Biochemist: The target is the chi subunit of DNA polymerase III from Rhodoblastus, and the binder is an 84-residue miniprotein.

Target sequence: MTEGRQTEVWFYQLLRRRLEQVLPSLVERTRQRGWRAIIQTATPERLSAIDDLLWTYAEDSFLPHGAIKGGDPEMQPVFLTLGPENANAARVRFLLEGVEAAPFVDQGYERLIVLFDGRDEAFLANARAQWKTLRQSNADLAYWAETDEGGWQKQG

Starting design: SFIRRWLGYKAELLANPKGDTIERIEGVLLRLMKKNPEYAEDILESLKILKEEVKASKKYSPEEKERIIKTADSFIKMVEEFLQ

How does the starting design sit on the target?

Structural biologist: Every structure and effect here is computed from a prediction of how the chains meet, not measured. Binder helix 1 lays F2, I3, W6 and Y9 over a patch around target W55 and F62. From the same helix, R5 pairs with target D51, K10 hydrogen bonds to the target backbone, and L13 rests against target E59. Binder helix 2 brings T21, R24, V28 and L32 to the target loop carrying E59, D60 and F62.

Biochemist: What does the first step, F2W+K10Y in the binder, do?

Structural biologist: It ranks far worse than the start. Binder F2 lies against target W55, F62, P64, Q76 and P77, while K10 hydrogen bonds to the backbone of target W55, A58 and E59. The variant has no reliable placement. Tryptophan may be too bulky, or tyrosine a poor substitute for lysine's flexible amine, but the effects cannot be separated.

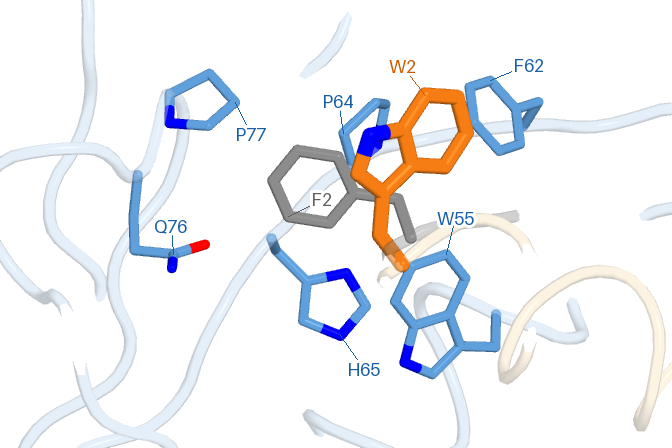
F2W overlaid on the earlier pose near target W55, F62 and P64, with the old side chain gray, the new one orange and target residues blue. Dashes in these pictures mark polar contacts in a single prediction; the description keeps to bonds found in a majority of the models.

Biochemist: What about I3S?

Structural biologist: Computed binding goes down sharply. Binder I3 touches the ring of target F62, and with serine the binder's position becomes uncertain. A small polar side chain probably covers that ring poorly.

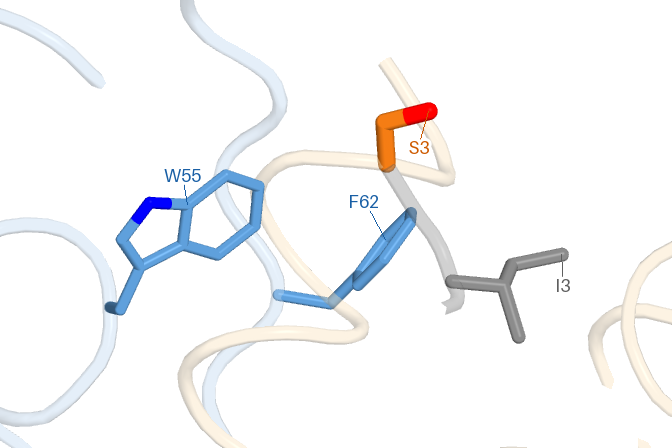
I3S overlaid on the earlier pose, beside target W55 and F62.

Biochemist: And L13T, further along helix 1?

Structural biologist: It is predicted to be deleterious. Binder L13 leans on target E59, whose side chain offers a nonpolar stretch below its charge. The shorter threonine may not reach it, though its contacts are unresolved.

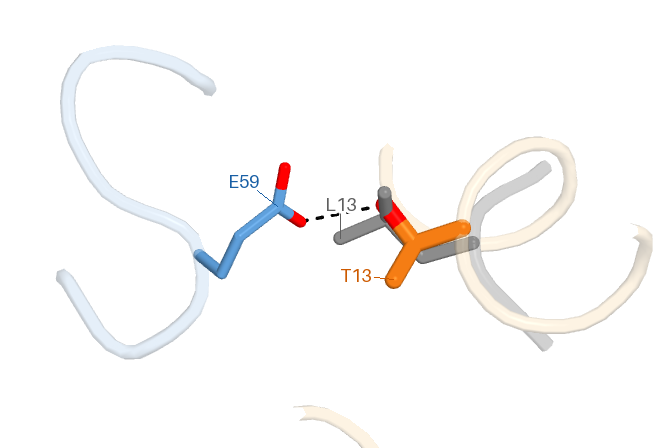
L13T beside target E59.

Biochemist: How does W6I fare?

Structural biologist: The calculation strongly disfavors it. Binder W6 contacts target W55 and F62 and hydrogen bonds to the backbone of target S61. No dependable arrangement emerges for isoleucine, which has neither the broad ring nor its NH donor.

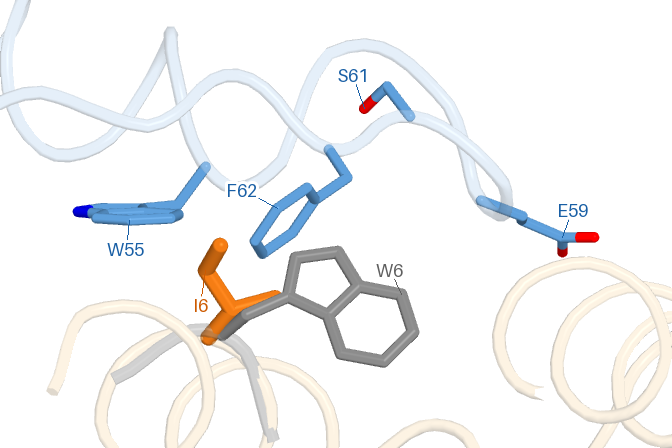
W6I overlaid on the earlier pose, with target W55, S61 and F62.

Biochemist: And W6L, at the same position?

Structural biologist: That also ranks far worse, with no clear docking. Leucine generally suits a helix better than isoleucine, so the shared loss points toward the missing indole. Hydrophobicity alone seems insufficient here.

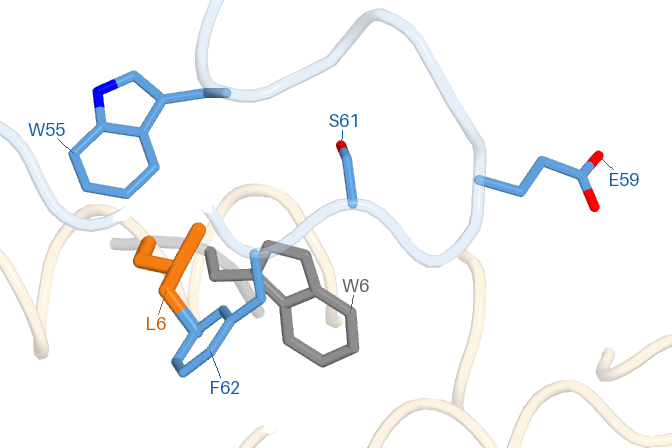
W6L with target W55, S61 and F62.

Biochemist: What happens with L13F?

Structural biologist: Computed binding goes down. A rigid aromatic ring may fit against target E59 less comfortably than leucine, but the model is too unsure of the complex to show how.

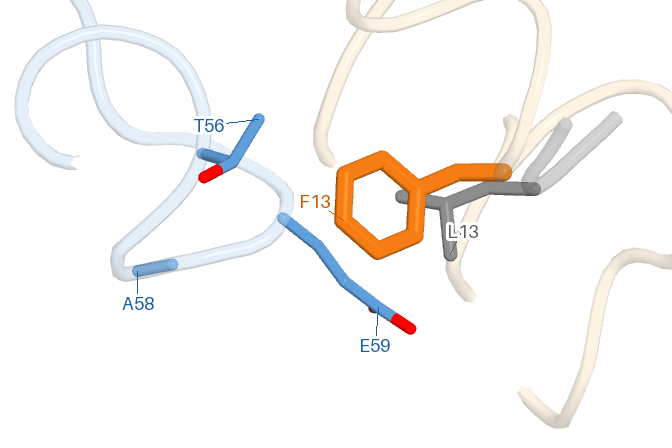
L13F near target T56, A58 and E59.

Biochemist: And L13H?

Structural biologist: It is disfavored too, and no trustworthy contact with target E59 can be assigned. With threonine, phenylalanine and histidine all behind leucine, I infer that this position prefers leucine's aliphatic shape.

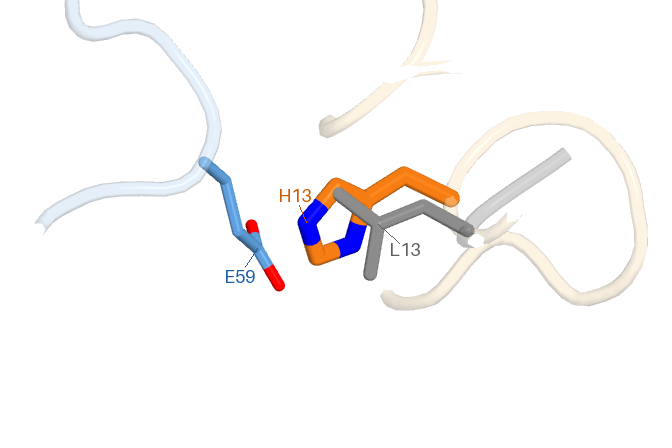
L13H next to target E59.

Biochemist: On helix 2, what does T21K do?

Structural biologist: It is predicted to be strongly deleterious. Binder T21 both touches and hydrogen bonds to target E59. Lysine could in principle pair with that acid, yet the binder finds no settled position. A short hydroxyl side chain may fit where a long charged one cannot.

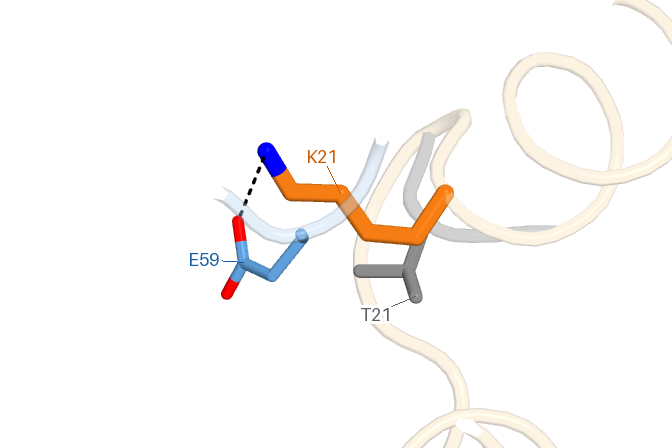
T21K beside target E59.

Biochemist: How about I3L?

Structural biologist: It ranks worse, though by less than serine does. Its placement is doubtful, but leucine plausibly keeps some nonpolar cover for target F62 while missing isoleucine's particular fit.

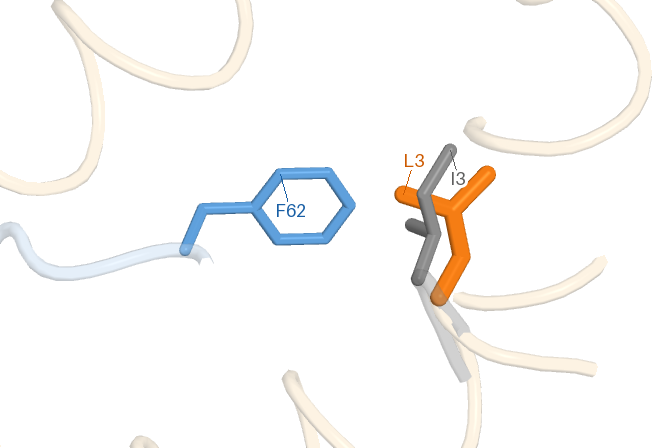
I3L beside target F62.

Biochemist: What comes of R24Y?

Structural biologist: Computed binding falls steeply. Binder R24 forms a salt bridge with target D60. The new contacts are uncertain, but tyrosine cannot supply the positive charge that presumably suits this acidic loop.

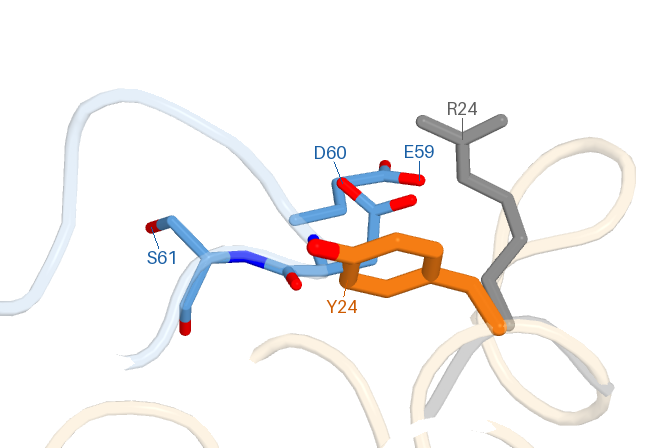
R24Y overlaid on the earlier pose, near target E59, D60 and S61.

Biochemist: And Y9G+V28F together?

Structural biologist: The pair ranks far worse, so the starting design remains the current lead. Binder Y9 hydrogen bonds to target D52 and lies along target D52, W55 and T56, while binder V28 touches target D60. Glycine removes a side chain and tends to loosen helices, and phenylalanine adds bulk. Either could explain why the complex is poorly defined.

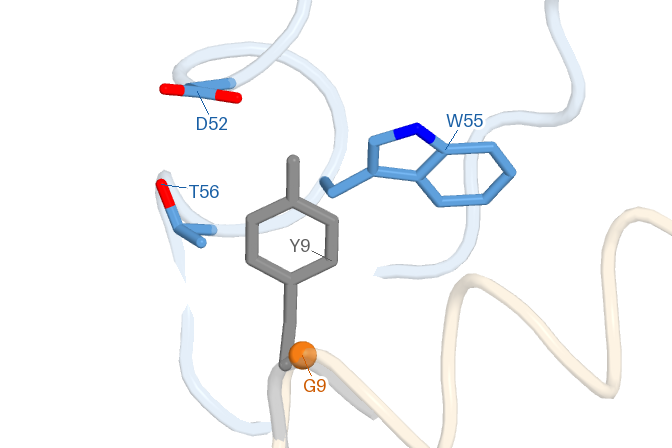
Y9G overlaid on the earlier pose, with target D52, W55 and T56.

Biochemist: What does F2Y do?

Structural biologist: It is predicted to be beneficial and becomes the current lead. The ring stays against target W55, F62 and P64, gains target H65 and gives up target P77. Tyrosine also hydrogen bonds to target Q76. Elsewhere, binder K10 loses its bond to the backbone of target W55. The likely advantage is a polar anchor added without sacrificing the aromatic fit.

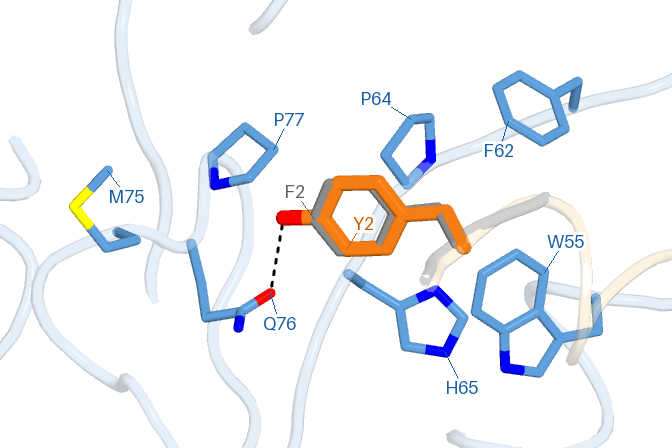
F2Y among target W55, F62, P64, H65 and Q76.

Biochemist: With Y2 carried forward, what about Y9I?

Structural biologist: It is heavily disfavored against the current lead, and its binding mode is unclear. Isoleucine lacks the hydroxyl that reaches target D52 and the ring that meets target W55 and T56. This single replacement suggests that binder Y9 matters in itself.

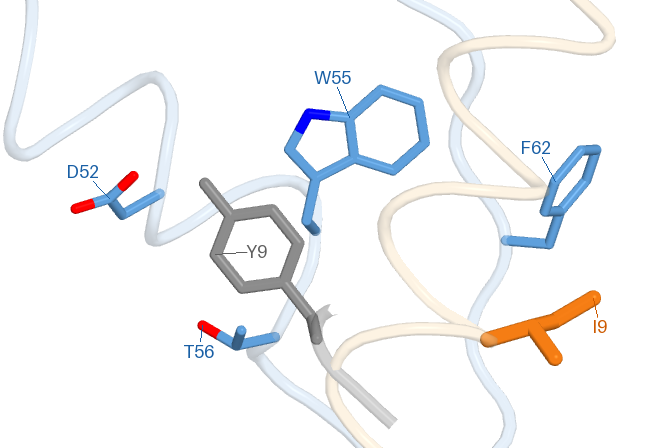
Y9I overlaid on the earlier pose, near target D52, W55 and T56.

Biochemist: And R5F?

Structural biologist: Computed binding goes down a long way. Phenylalanine still touches target W55, as arginine does, but the salt bridge to target D51 is gone. That suggests the charge pair is the valuable part of binder R5.

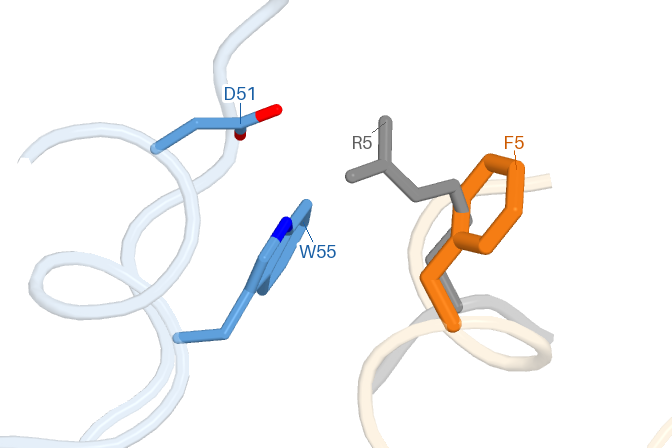
R5F with target D51 and W55.

Biochemist: How does R24K compare?

Structural biologist: It ranks better and joins Y2 in the current lead. Going into this step, binder R24 forms salt bridges with both target E59 and D60. Lysine keeps the bridge to E59 and simply rests against D60. These contacts do not explain the gain, although the contrast with tyrosine suggests that positive charge matters here.

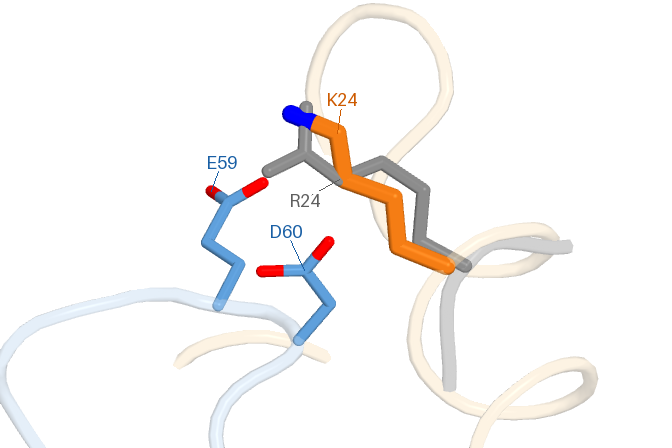
R24K beside target E59 and D60.

Biochemist: What about W6S+Y9H?

Structural biologist: The combination is predicted to be highly deleterious, and it yields no credible docking. Binder W6 and Y9 both contact target W55, and both shrink here, probably also disturbing their hydrogen bonds to target S61 and D52. That fits the earlier replacements at each position, without showing which costs more.

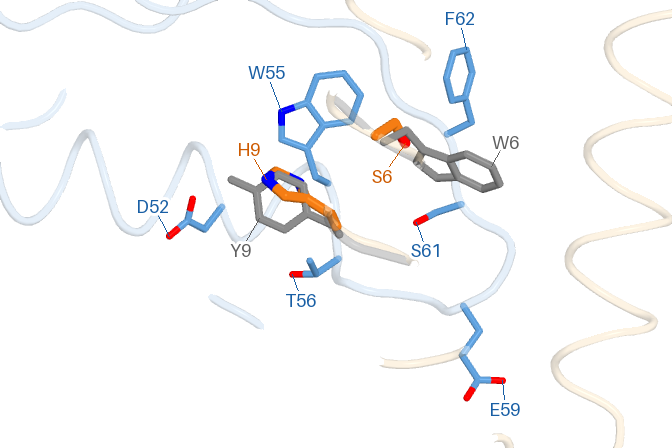
W6S+Y9H overlaid on the earlier pose, with target D52, W55, S61 and F62.

Biochemist: And Y2G?

Structural biologist: It ranks far worse, leaving the binder's location in doubt. Glycine has no side chain to set against target W55, F62, P64 and H65 or to bond with target Q76, so it probably removes an anchor.

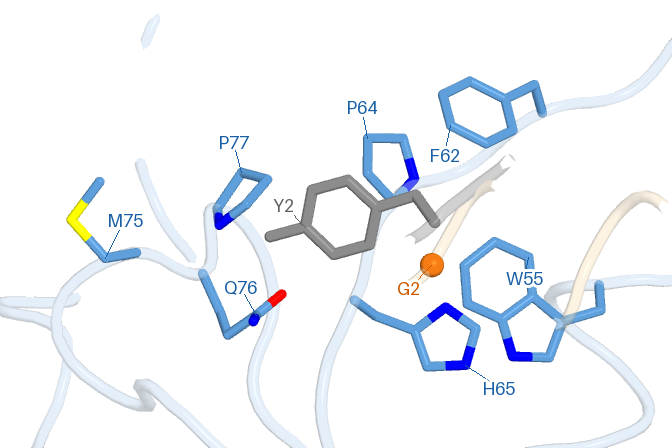
Y2G among target W55, F62, P64, H65 and Q76.

Biochemist: What does K10R+D20N do?

Structural biologist: The calculation favors it, and both replacements enter the current lead. Binder K10 hydrogen bonds to the backbone of target A58 and E59. Arginine, with its broader array of donors, keeps those bonds and also reaches the backbone of target W55 and S61. Binder D20, in a loop, puts a negative charge near target E59, whereas neutral N20 makes no persistent target contact. Added bonding, relieved repulsion or both could account for the gain.

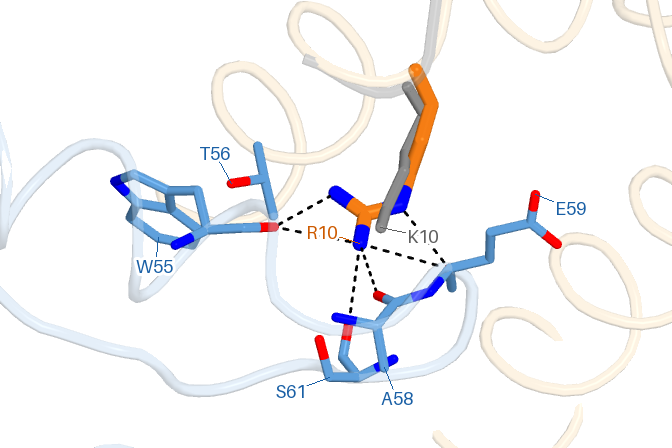
K10R with target W55, A58, E59 and S61.

Biochemist: And Y2L+T21D?

Structural biologist: Computed binding drops greatly, and the current lead stands. Leucine lacks the ring of binder Y2 and its hydroxyl for target Q76, while aspartate puts an acid where binder T21 bonds to target E59. Either may be costly, and the predicted complex is too uncertain to tell them apart.

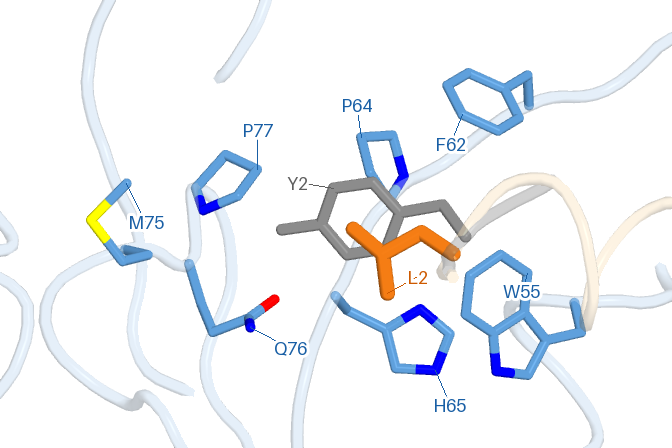
Y2L near target W55, F62, P64, H65 and Q76.

Biochemist: Which design comes out best overall?

Structural biologist: The one carrying F2Y+K10R+D20N+R24K. It ranks far better than the start, and its interface is predicted with confidence.

Final design: SYIRRWLGYRAELLANPKGNTIEKIEGVLLRLMKKNPEYAEDILESLKILKEEVKASKKYSPEEKERIIKTADSFIKMVEEFLQ

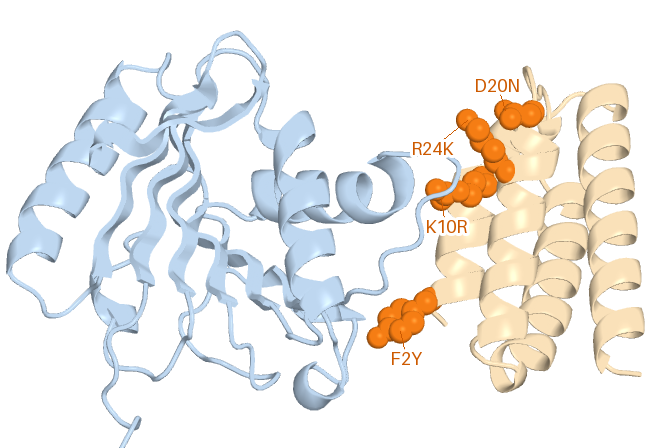
The whole final complex, with the target pale blue, the binder pale orange and the side chains that differ from the start as orange spheres.

Biochemist: So what does this target want from a binder?

Structural biologist: The predictions favor a helix that covers target W55 and F62 with aromatic side chains that also hydrogen bond: binder Y2 to target Q76, W6 to the backbone of target S61, and Y9 to target D52. Around them, they prefer isoleucine at binder position 3 against target F62 and leucine at 13 against target E59. Binder V28 and L32 add contacts, but no step isolates their worth.

For the acids and exposed backbone, they favor arginine at binder position 5 for target D51, with threonine at 21 and lysine at 24 for target E59. Arginine at 10, bonding to the target backbone, is favored together with neutral asparagine at 20.

They disfavor shrinking the aromatic anchors, reshaping the aliphatic side chains at 3 and 13, trading the positive charges at 5 or 24 for rings, and putting lysine at 21 despite the nearby acid. The predicted gains all come from conservative replacements that keep a side chain's general shape while adjusting its hydrogen bonding or charge.